The starting design was a 94-residue helical minibinder, modelled against the strands and neighbouring loops of an FAD-binding FR-type domain-containing protein. All structures and binding effects described here were computed, not measured.

Target sequence: MYQIISKETLAPAIHEYEILAPKVAKKAKAGQFVILRVDENGERIPLTIADYNREAGTITIVFAEAGYSTKKLAKLNAGDAVQDFVGPLGVPSHVERFGKVVMVAGGVGVLRFSPSPGI

Starting binder: SYSPYDIDAVIMLRKMRKNGPEGFRIMDAFLDGEISADEAMERLENLPGNVPVSMERIVNYLREKLKDPNLTDEQRAVLERMLELAENMDAAFQ

Predicted structure:
């Protein structure tokens, strides 16, 4: 399990959690994401890594209350824990921020960020 | 409701809270169309995060950017949405 160290409400229905996950924080890079489950019966929630602190062993996530699972997540507070926190996932560039890897059927090479060498 | 683009904007605004004048310079480049949102996020991520900035100052910055008569319709729409999000963040922070 993964403890919520701090909670901040950034705007109505938008929250920031700092989560204790030392193994994830050790490897995290800009543009990556995690998969979170609130409890054993919860659905998988892909969340962008908004920040990390390797010394503290923490990952910061920012999310909006949009559906059942994110509203359930939002009811937690500092001192509570989430069931699963898997990552870091995705390419360590901003390419992954526009889509989930799971949506790319049949080919991971489509997700490579590369500027066209010509026009 | 909030789109994925709104969450990215909130993350940008959150990073500006920690990054003083350099955060504003990066946001100028993004809002003026000189760099992409992804490039702006990467540059903000690489800042040390040790120059705090109030949400009120960020709100005022966005209001000043909206006074530019040369904004395209697209630039204006981005700025208006970011200002709305920043105002919501300022109110919540109070």
């Amino acid at each position: 399990m993964y403890q919520i160290i701090s909670k901040e409400t950034l705007a109505p229905a938008i929250h920031e959690y700092e989560i204790l996950a030392p193994k994830v924080a050790k490897k995290a890079k800009a543009g990556q994401f995690v998969i979170l489950r609130v409890d054993e019966n919860g659905e998988r929630i892909p969340l962008t890594i908004a920040d990390y602190n390797r010394e503290a062993g923490t990952i910061t996530i920012v999310f909006a209350e949009a559906g059942y699972s994110t509203k359930k997540l939002a009811k937690l507070n500092a001192g509570d824990a989430v069931q699963d926190f898997v990552g870091p996932l995705g390419v360590p560039s901003h390419v992954e921020r526009f889509g989930k890897v799971v949506m790319v059927a049949g080919g991971v090479g489509v997700l490579r960020f590369s500027p066209s060498p010509g026009i | 409701s909030y789109s994925p683009y709104d969450i990215d904007a909130v993350i940008m605004l959150r990073k500006m809270r920690k990054n003083g004048p350099e955060g504003f310079r990066i946001m100028d480049a993004f809002l003026d169309g000189e760099i992409s949102a992804d490039e702006a996020m990467e540059r903000l991520e690489n800042l040390p995060g040790n120059v705090p900035v109030s949400m009120e100052r960020i709100v005022n910055y966005l209001r000043e950017k909206l006074k530019d008569p040369n904004l395209t319709d697209e630039q204006r729409a981005v700025l208006e949405r970011m200002l709305e999000l920043a105002e919501n963040m300022d109110a919540a922070f109070q």

Helix 1 supplied most of the interface. Its Ile7, Val10 and Ile11 covered a nonpolar patch formed by the target's Leu10, Ile14, Ala50, Val62 and Ala64. Binder Arg14 made salt bridges to target Glu16 and Asp51, and binder Arg17 paired with target Glu8. The binder's Tyr2 and Lys15 hydrogen-bonded to the target backbone at Pro12 and Ala50, respectively. On helix 3, Asp38 rested against target His94 and Glu45 against target Ala30.

## Mutant 1: N88H

N88H was predicted to be harmless but no improvement, so the starting design remained the template, meaning the best design so far. Like asparagine, histidine at this helix 5 position only grazed target Leu10, Ala11 and Pro12. The binder shifted and its Ile11 reached target Thr48, without evident benefit.

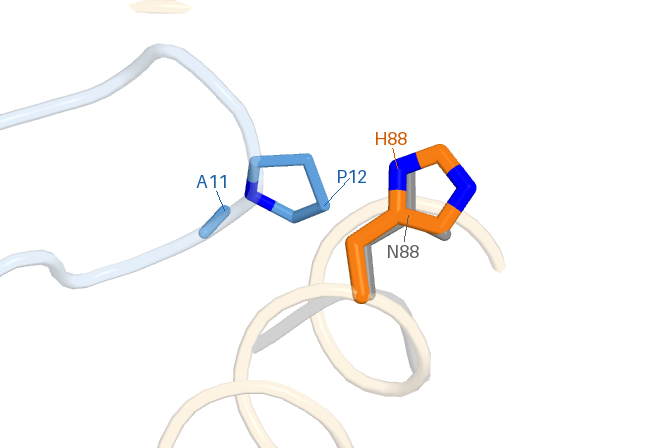
N88H near target Ala11 and Pro12, with the old side chain in gray, the new one in orange and target residues in blue. These views use one predicted model apiece and draw its polar contacts as dashes; the text goes by what most predictions agree on, which may be fewer bonds.

## Mutant 2: M41W+M89W

With M41W+M89W, the modelled interaction got much weaker. Met41 on helix 3 had made no consistent target contact, while Met89 on helix 5 had brushed target Leu10 and Ala11. The mutant could not be placed reliably. Either bulky ring might have disturbed packing, but their effects could not be separated.

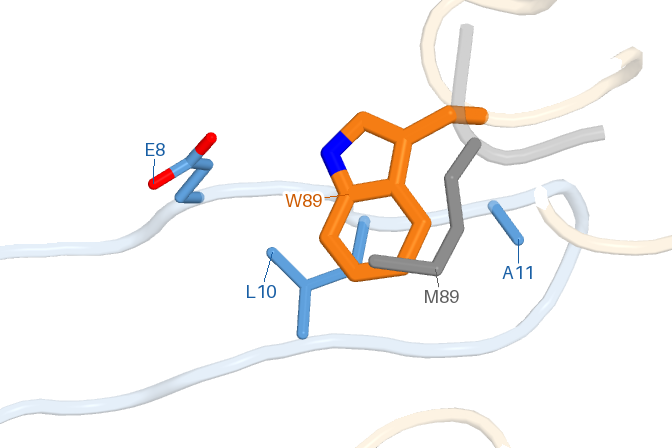
M89W overlaid on the template's pose, beside target Glu8, Leu10 and Ala11.

## Mutant 3: D38S

D38S left the modelled interaction about unchanged and was not kept. The helix 3 aspartate had leaned on target His94, whereas serine, in a shifted pose, only skimmed target Ser93. The His94 contact apparently contributed little in this template.

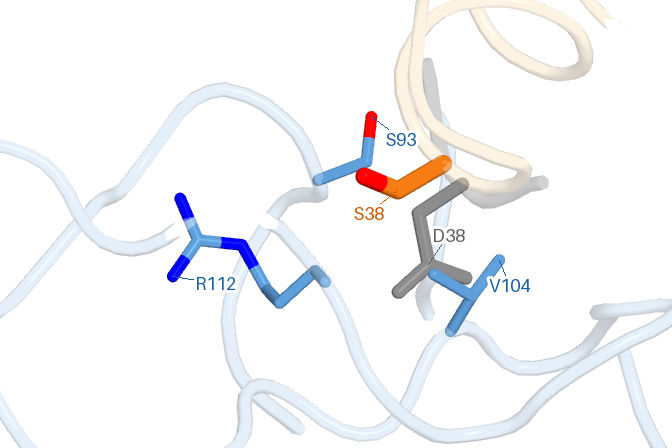
D38S with target Ser93, Val104 and Arg112, the old binder overlaid on the new pose.

## Mutant 4: Y2E

Y2E was predicted to be very harmful. From its loop, the binder's tyrosine had covered target Ile14 and Ala64 while hydrogen-bonding to the Pro12 backbone. With glutamate, no dependable binding arrangement emerged. A carboxylate cannot donate that hydrogen bond and is costly to bury against nonpolar groups, which probably explains the loss.

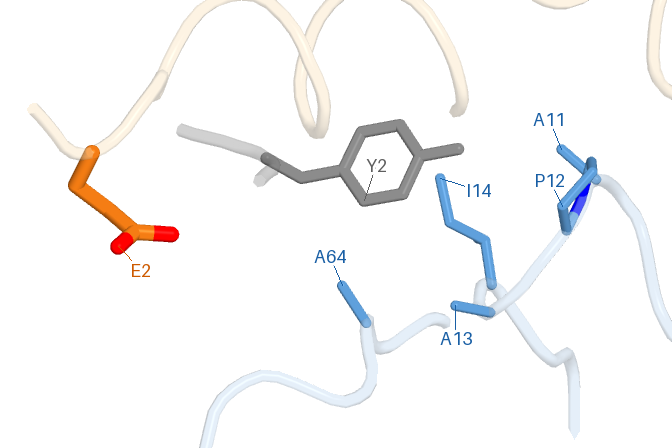
Y2E overlaid on the template's pose, with target Ala11, Pro12, Ala13, Ile14 and Ala64.

## Mutant 5: D8A

The prediction for D8A was neutral, and the template stayed as it was. Asp8 on helix 1 had no lasting partner on the target. After the binder shifted, alanine made only glancing contact with target Gly106 and Leu111, consistent with a peripheral position.

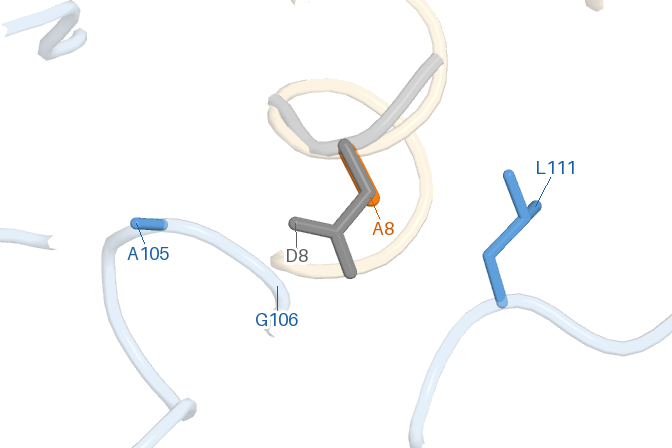
D8A near target Ala105, Gly106 and Leu111, the old binder overlaid on the new pose.

## Mutant 6: N88L

N88L made the modelled interaction stronger, and this mutant became the template. Where asparagine had hardly engaged the target's Leu10 to Pro12 stretch, leucine settled against Pro12. An aliphatic side chain plausibly suits the proline ring better than polar asparagine or histidine. The pose also moved, adding a salt bridge from binder Asp38 to target Arg112 that may have contributed.

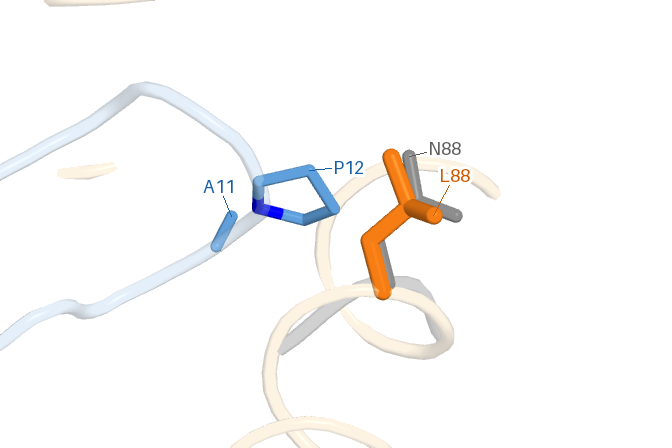
N88L beside target Ala11 and Pro12, the old binder overlaid on the new pose.

## Mutant 7: R17L+V78I

The pair R17L+V78I was predicted to be severely harmful. Binder Arg17 had formed a salt bridge with target Glu8, while Val78 on helix 5 had no persistent target contact. The mutant's position on the target was uncertain. Losing the charge pair is the likelier cause, although neither mutation was tested alone.

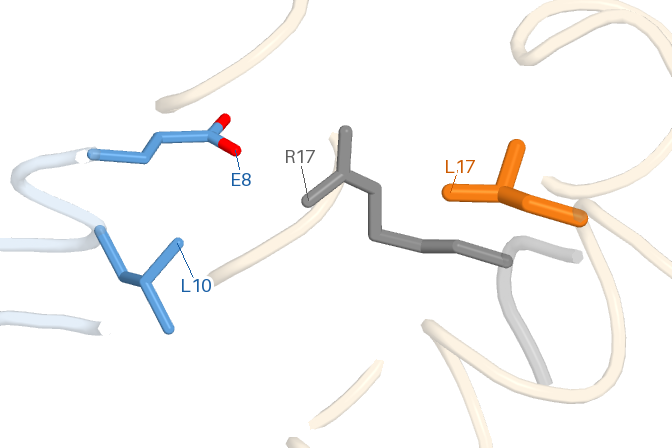
R17L with target Glu8 and Leu10.

## Mutant 8: M89S

After M89S, the modelled interaction was far weaker. The binder's methionine had only lightly touched target Leu10 and Ala11, yet serine left no convincing complex. Such slight contacts do not explain so large an effect. Methionine may also have helped hold helix 5 in place.

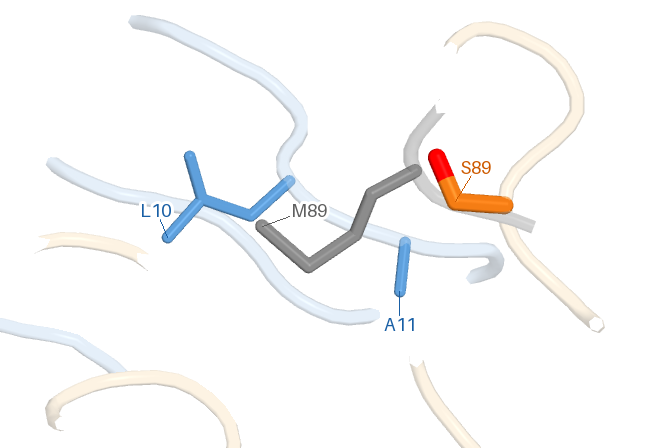
M89S next to target Leu10 and Ala11.

## Mutant 9: Y5E+A92V

Y5E+A92V was predicted to be helpful, and both mutations were carried forward. On helix 5, Ala92 had scarcely reached target Thr9, Leu10 and Ala11, whereas valine fitted against these and Pro12. On helix 1, Tyr5 had grazed target Leu111, and glutamate found no steady partner.

The accompanying shift took binder Glu45 off target Tyr52 and away from the like charge of target Asp51. Better filling by valine and reduced repulsion are both plausible, so neither mutation can take sole credit.

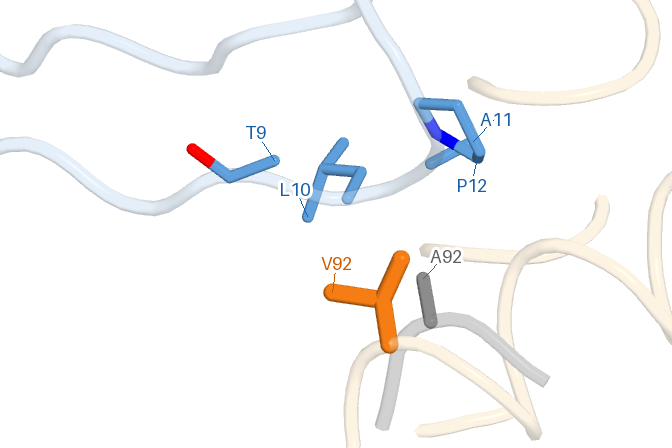
A92V with target Thr9, Leu10, Ala11 and Pro12.

## Mutant 10: D8F+V92F

Combining D8F+V92F greatly weakened the modelled interaction. Binder Asp8 had brushed target Gly107, and its replacement made no stable contact. Binder Phe92 still met target Thr9, Ala11 and Pro12, but in the altered pose both it and binder Met89 lost their packing against target Leu10. The ring may have been too large there, though D8F could share the blame.

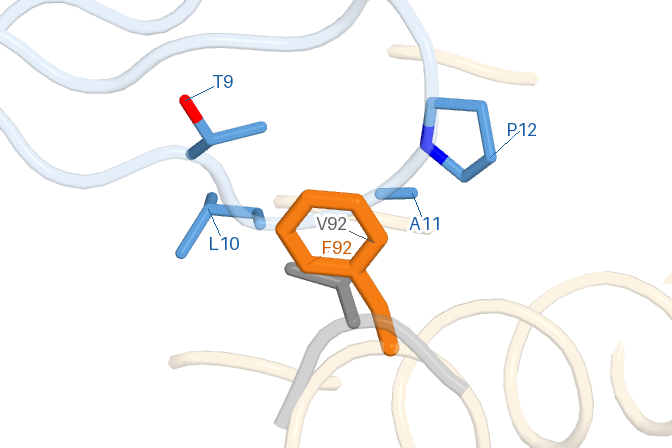
V92F with target Thr9, Leu10, Ala11 and Pro12.

## Mutant 11: M89F+V92L

M89F+V92L was predicted to do substantial harm. In the template, binder Met89 lay against target Leu10, and binder Val92 against Thr9 through Pro12. The mutant had no well-defined placement. Both replacements were hydrophobic, which suggests that shape also mattered at one or both positions.

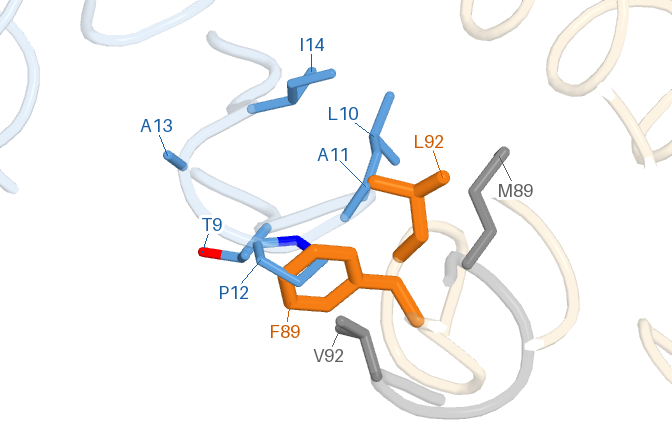
M89F+V92L overlaid on the template's pose, along target Thr9 to Ile14.

## Mutant 12: R14W+V92H

The modelled interaction got weaker with R14W+V92H. Binder Trp14 spread over target Leu10, Glu16, Ala50, Asp51 and Thr60, but gave up arginine's salt bridges to Glu16 and Asp51. Binder His92 touched target Thr9 and Ala11 and hydrogen-bonded to the Thr9 backbone, without valine's packing against Leu10 and Pro12. As the pose changed, binder Leu88 also came off target Pro12. The new contacts apparently did not repay these combined losses.

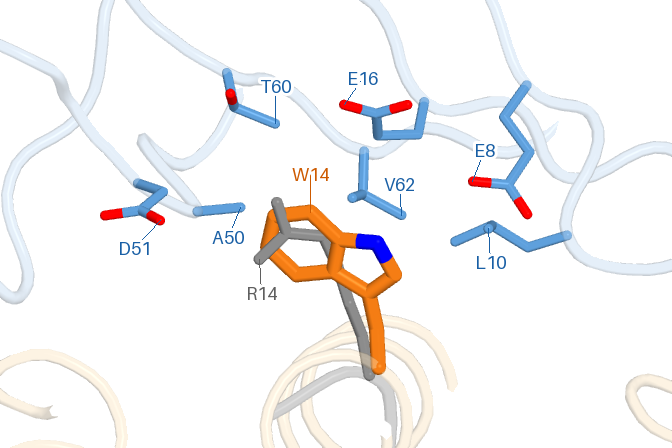
R14W among target Glu8, Leu10, Glu16, Ala50, Asp51, Thr60 and Val62.

## Mutant 13: M89Y

M89Y was predicted to be highly harmful. It replaced the methionine resting on target Leu10, and the binder could no longer be positioned with confidence. Serine had also fared badly here, as had the pairs containing tryptophan or phenylalanine. The site seems to favor a flexible, nonpolar chain of methionine's size.

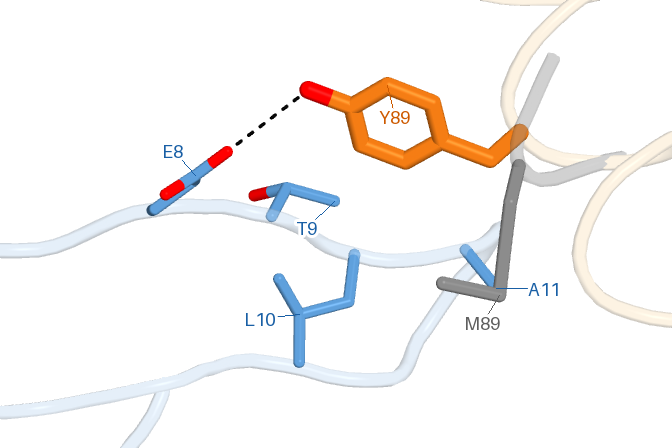
M89Y beside target Glu8, Thr9, Leu10 and Ala11.

## Mutant 14: E45M

With E45M, the modelled interaction got stronger, giving a new template. The helix 3 glutamate had contacted target Ala30 and His94, while methionine lay across Ala30, Ala50, Asp51 and Tyr52. The binder shifted, its Lys15 gaining a salt bridge to target Asp51 and its Glu42 reaching target Ala30. Removing a negative charge near Asp51 while adding nonpolar surface probably accounts for the gain.

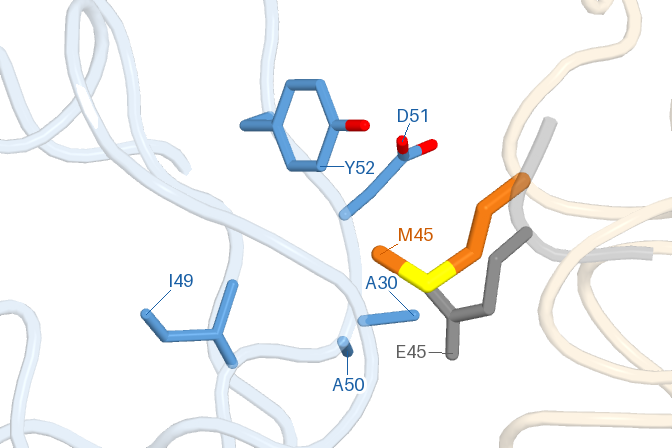
E45M with target Ala30 and Ile49 to Tyr52, the old binder overlaid on the new pose.

## Mutant 15: M45W

M45W was predicted to be harmless, with no clear advantage, so methionine stayed. Tryptophan kept contact with target Ala30, Ala50 and Tyr52 and exchanged Asp51 for Ile49. In the adjusted pose, binder Glu42 left target Ala30. This site appears to have room for large hydrophobic side chains of quite different shapes.

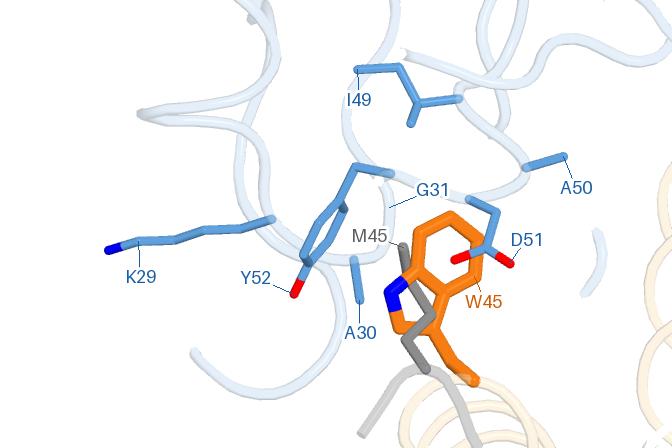
M45W with target Lys29 to Gly31 and Ile49 to Tyr52.

## Mutant 16: V78Y+F93L

V78Y+F93L strengthened the modelled interaction, and both helix 5 mutations were kept. Val78 had lacked a steady contact, but the longer tyrosine reached target Pro117. Binder Leu93 retained phenylalanine's contacts with target Glu8 and Leu10. A shift also brought binder Ile11 against target Thr48 and binder Lys15 against target Asp51. Aromatic rings often sit well on proline, so Tyr78 is a plausible contributor, but its effect was not isolated.

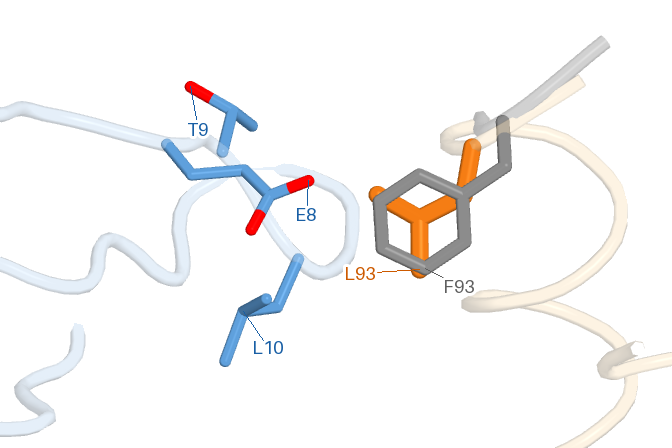
F93L beside target Glu8, Thr9 and Leu10.

## What the target wants

Mutant 16 was the best design overall. It carried Y5E+E45M+V78Y+N88L+A92V+F93L, and its confidently modelled interaction was far stronger than that predicted for the start.

Final binder: SYSPEDIDAVIMLRKMRKNGPEGFRIMDAFLDGEISADEAMERLMNLPGNVPVSMERIVNYLREKLKDPNLTDEQRAYLERMLELAELMDAVLQ

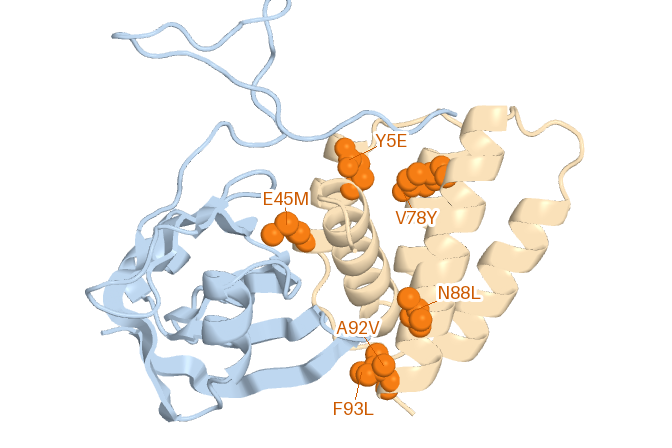
The final complex, with the target in pale blue, the binder in pale orange and side chains that differ from the start as orange spheres.

The predictions favor a nonpolar centre with positive charges beside it. Binder Tyr2 supplied a ring and a hydrogen bond, while Ile7, Val10 and Ile11, which were never varied, covered the target's strands. Binder Arg14, Lys15 and Arg17 complemented the acidic set of target Glu8, Glu16 and Asp51.

Along the target's Glu8 to Pro12 stretch, the favored binder residues were nonpolar and moderate in size: Leu88, Met89, Val92 and Leu93. Binder position 45 suited methionine or tryptophan against target Ala30 and Tyr52, and binder Tyr78 extended the interface to target Pro117. Support for Tyr78, Val92 and Leu93 came only from paired mutations.

The predictions argue against glutamate at binder positions 2 and 45, and against a small polar or aromatic replacement for Met89. Less certainly, because those mutations came in pairs, they also discourage removing the charge of Arg14 or Arg17 and going larger than valine at position 92.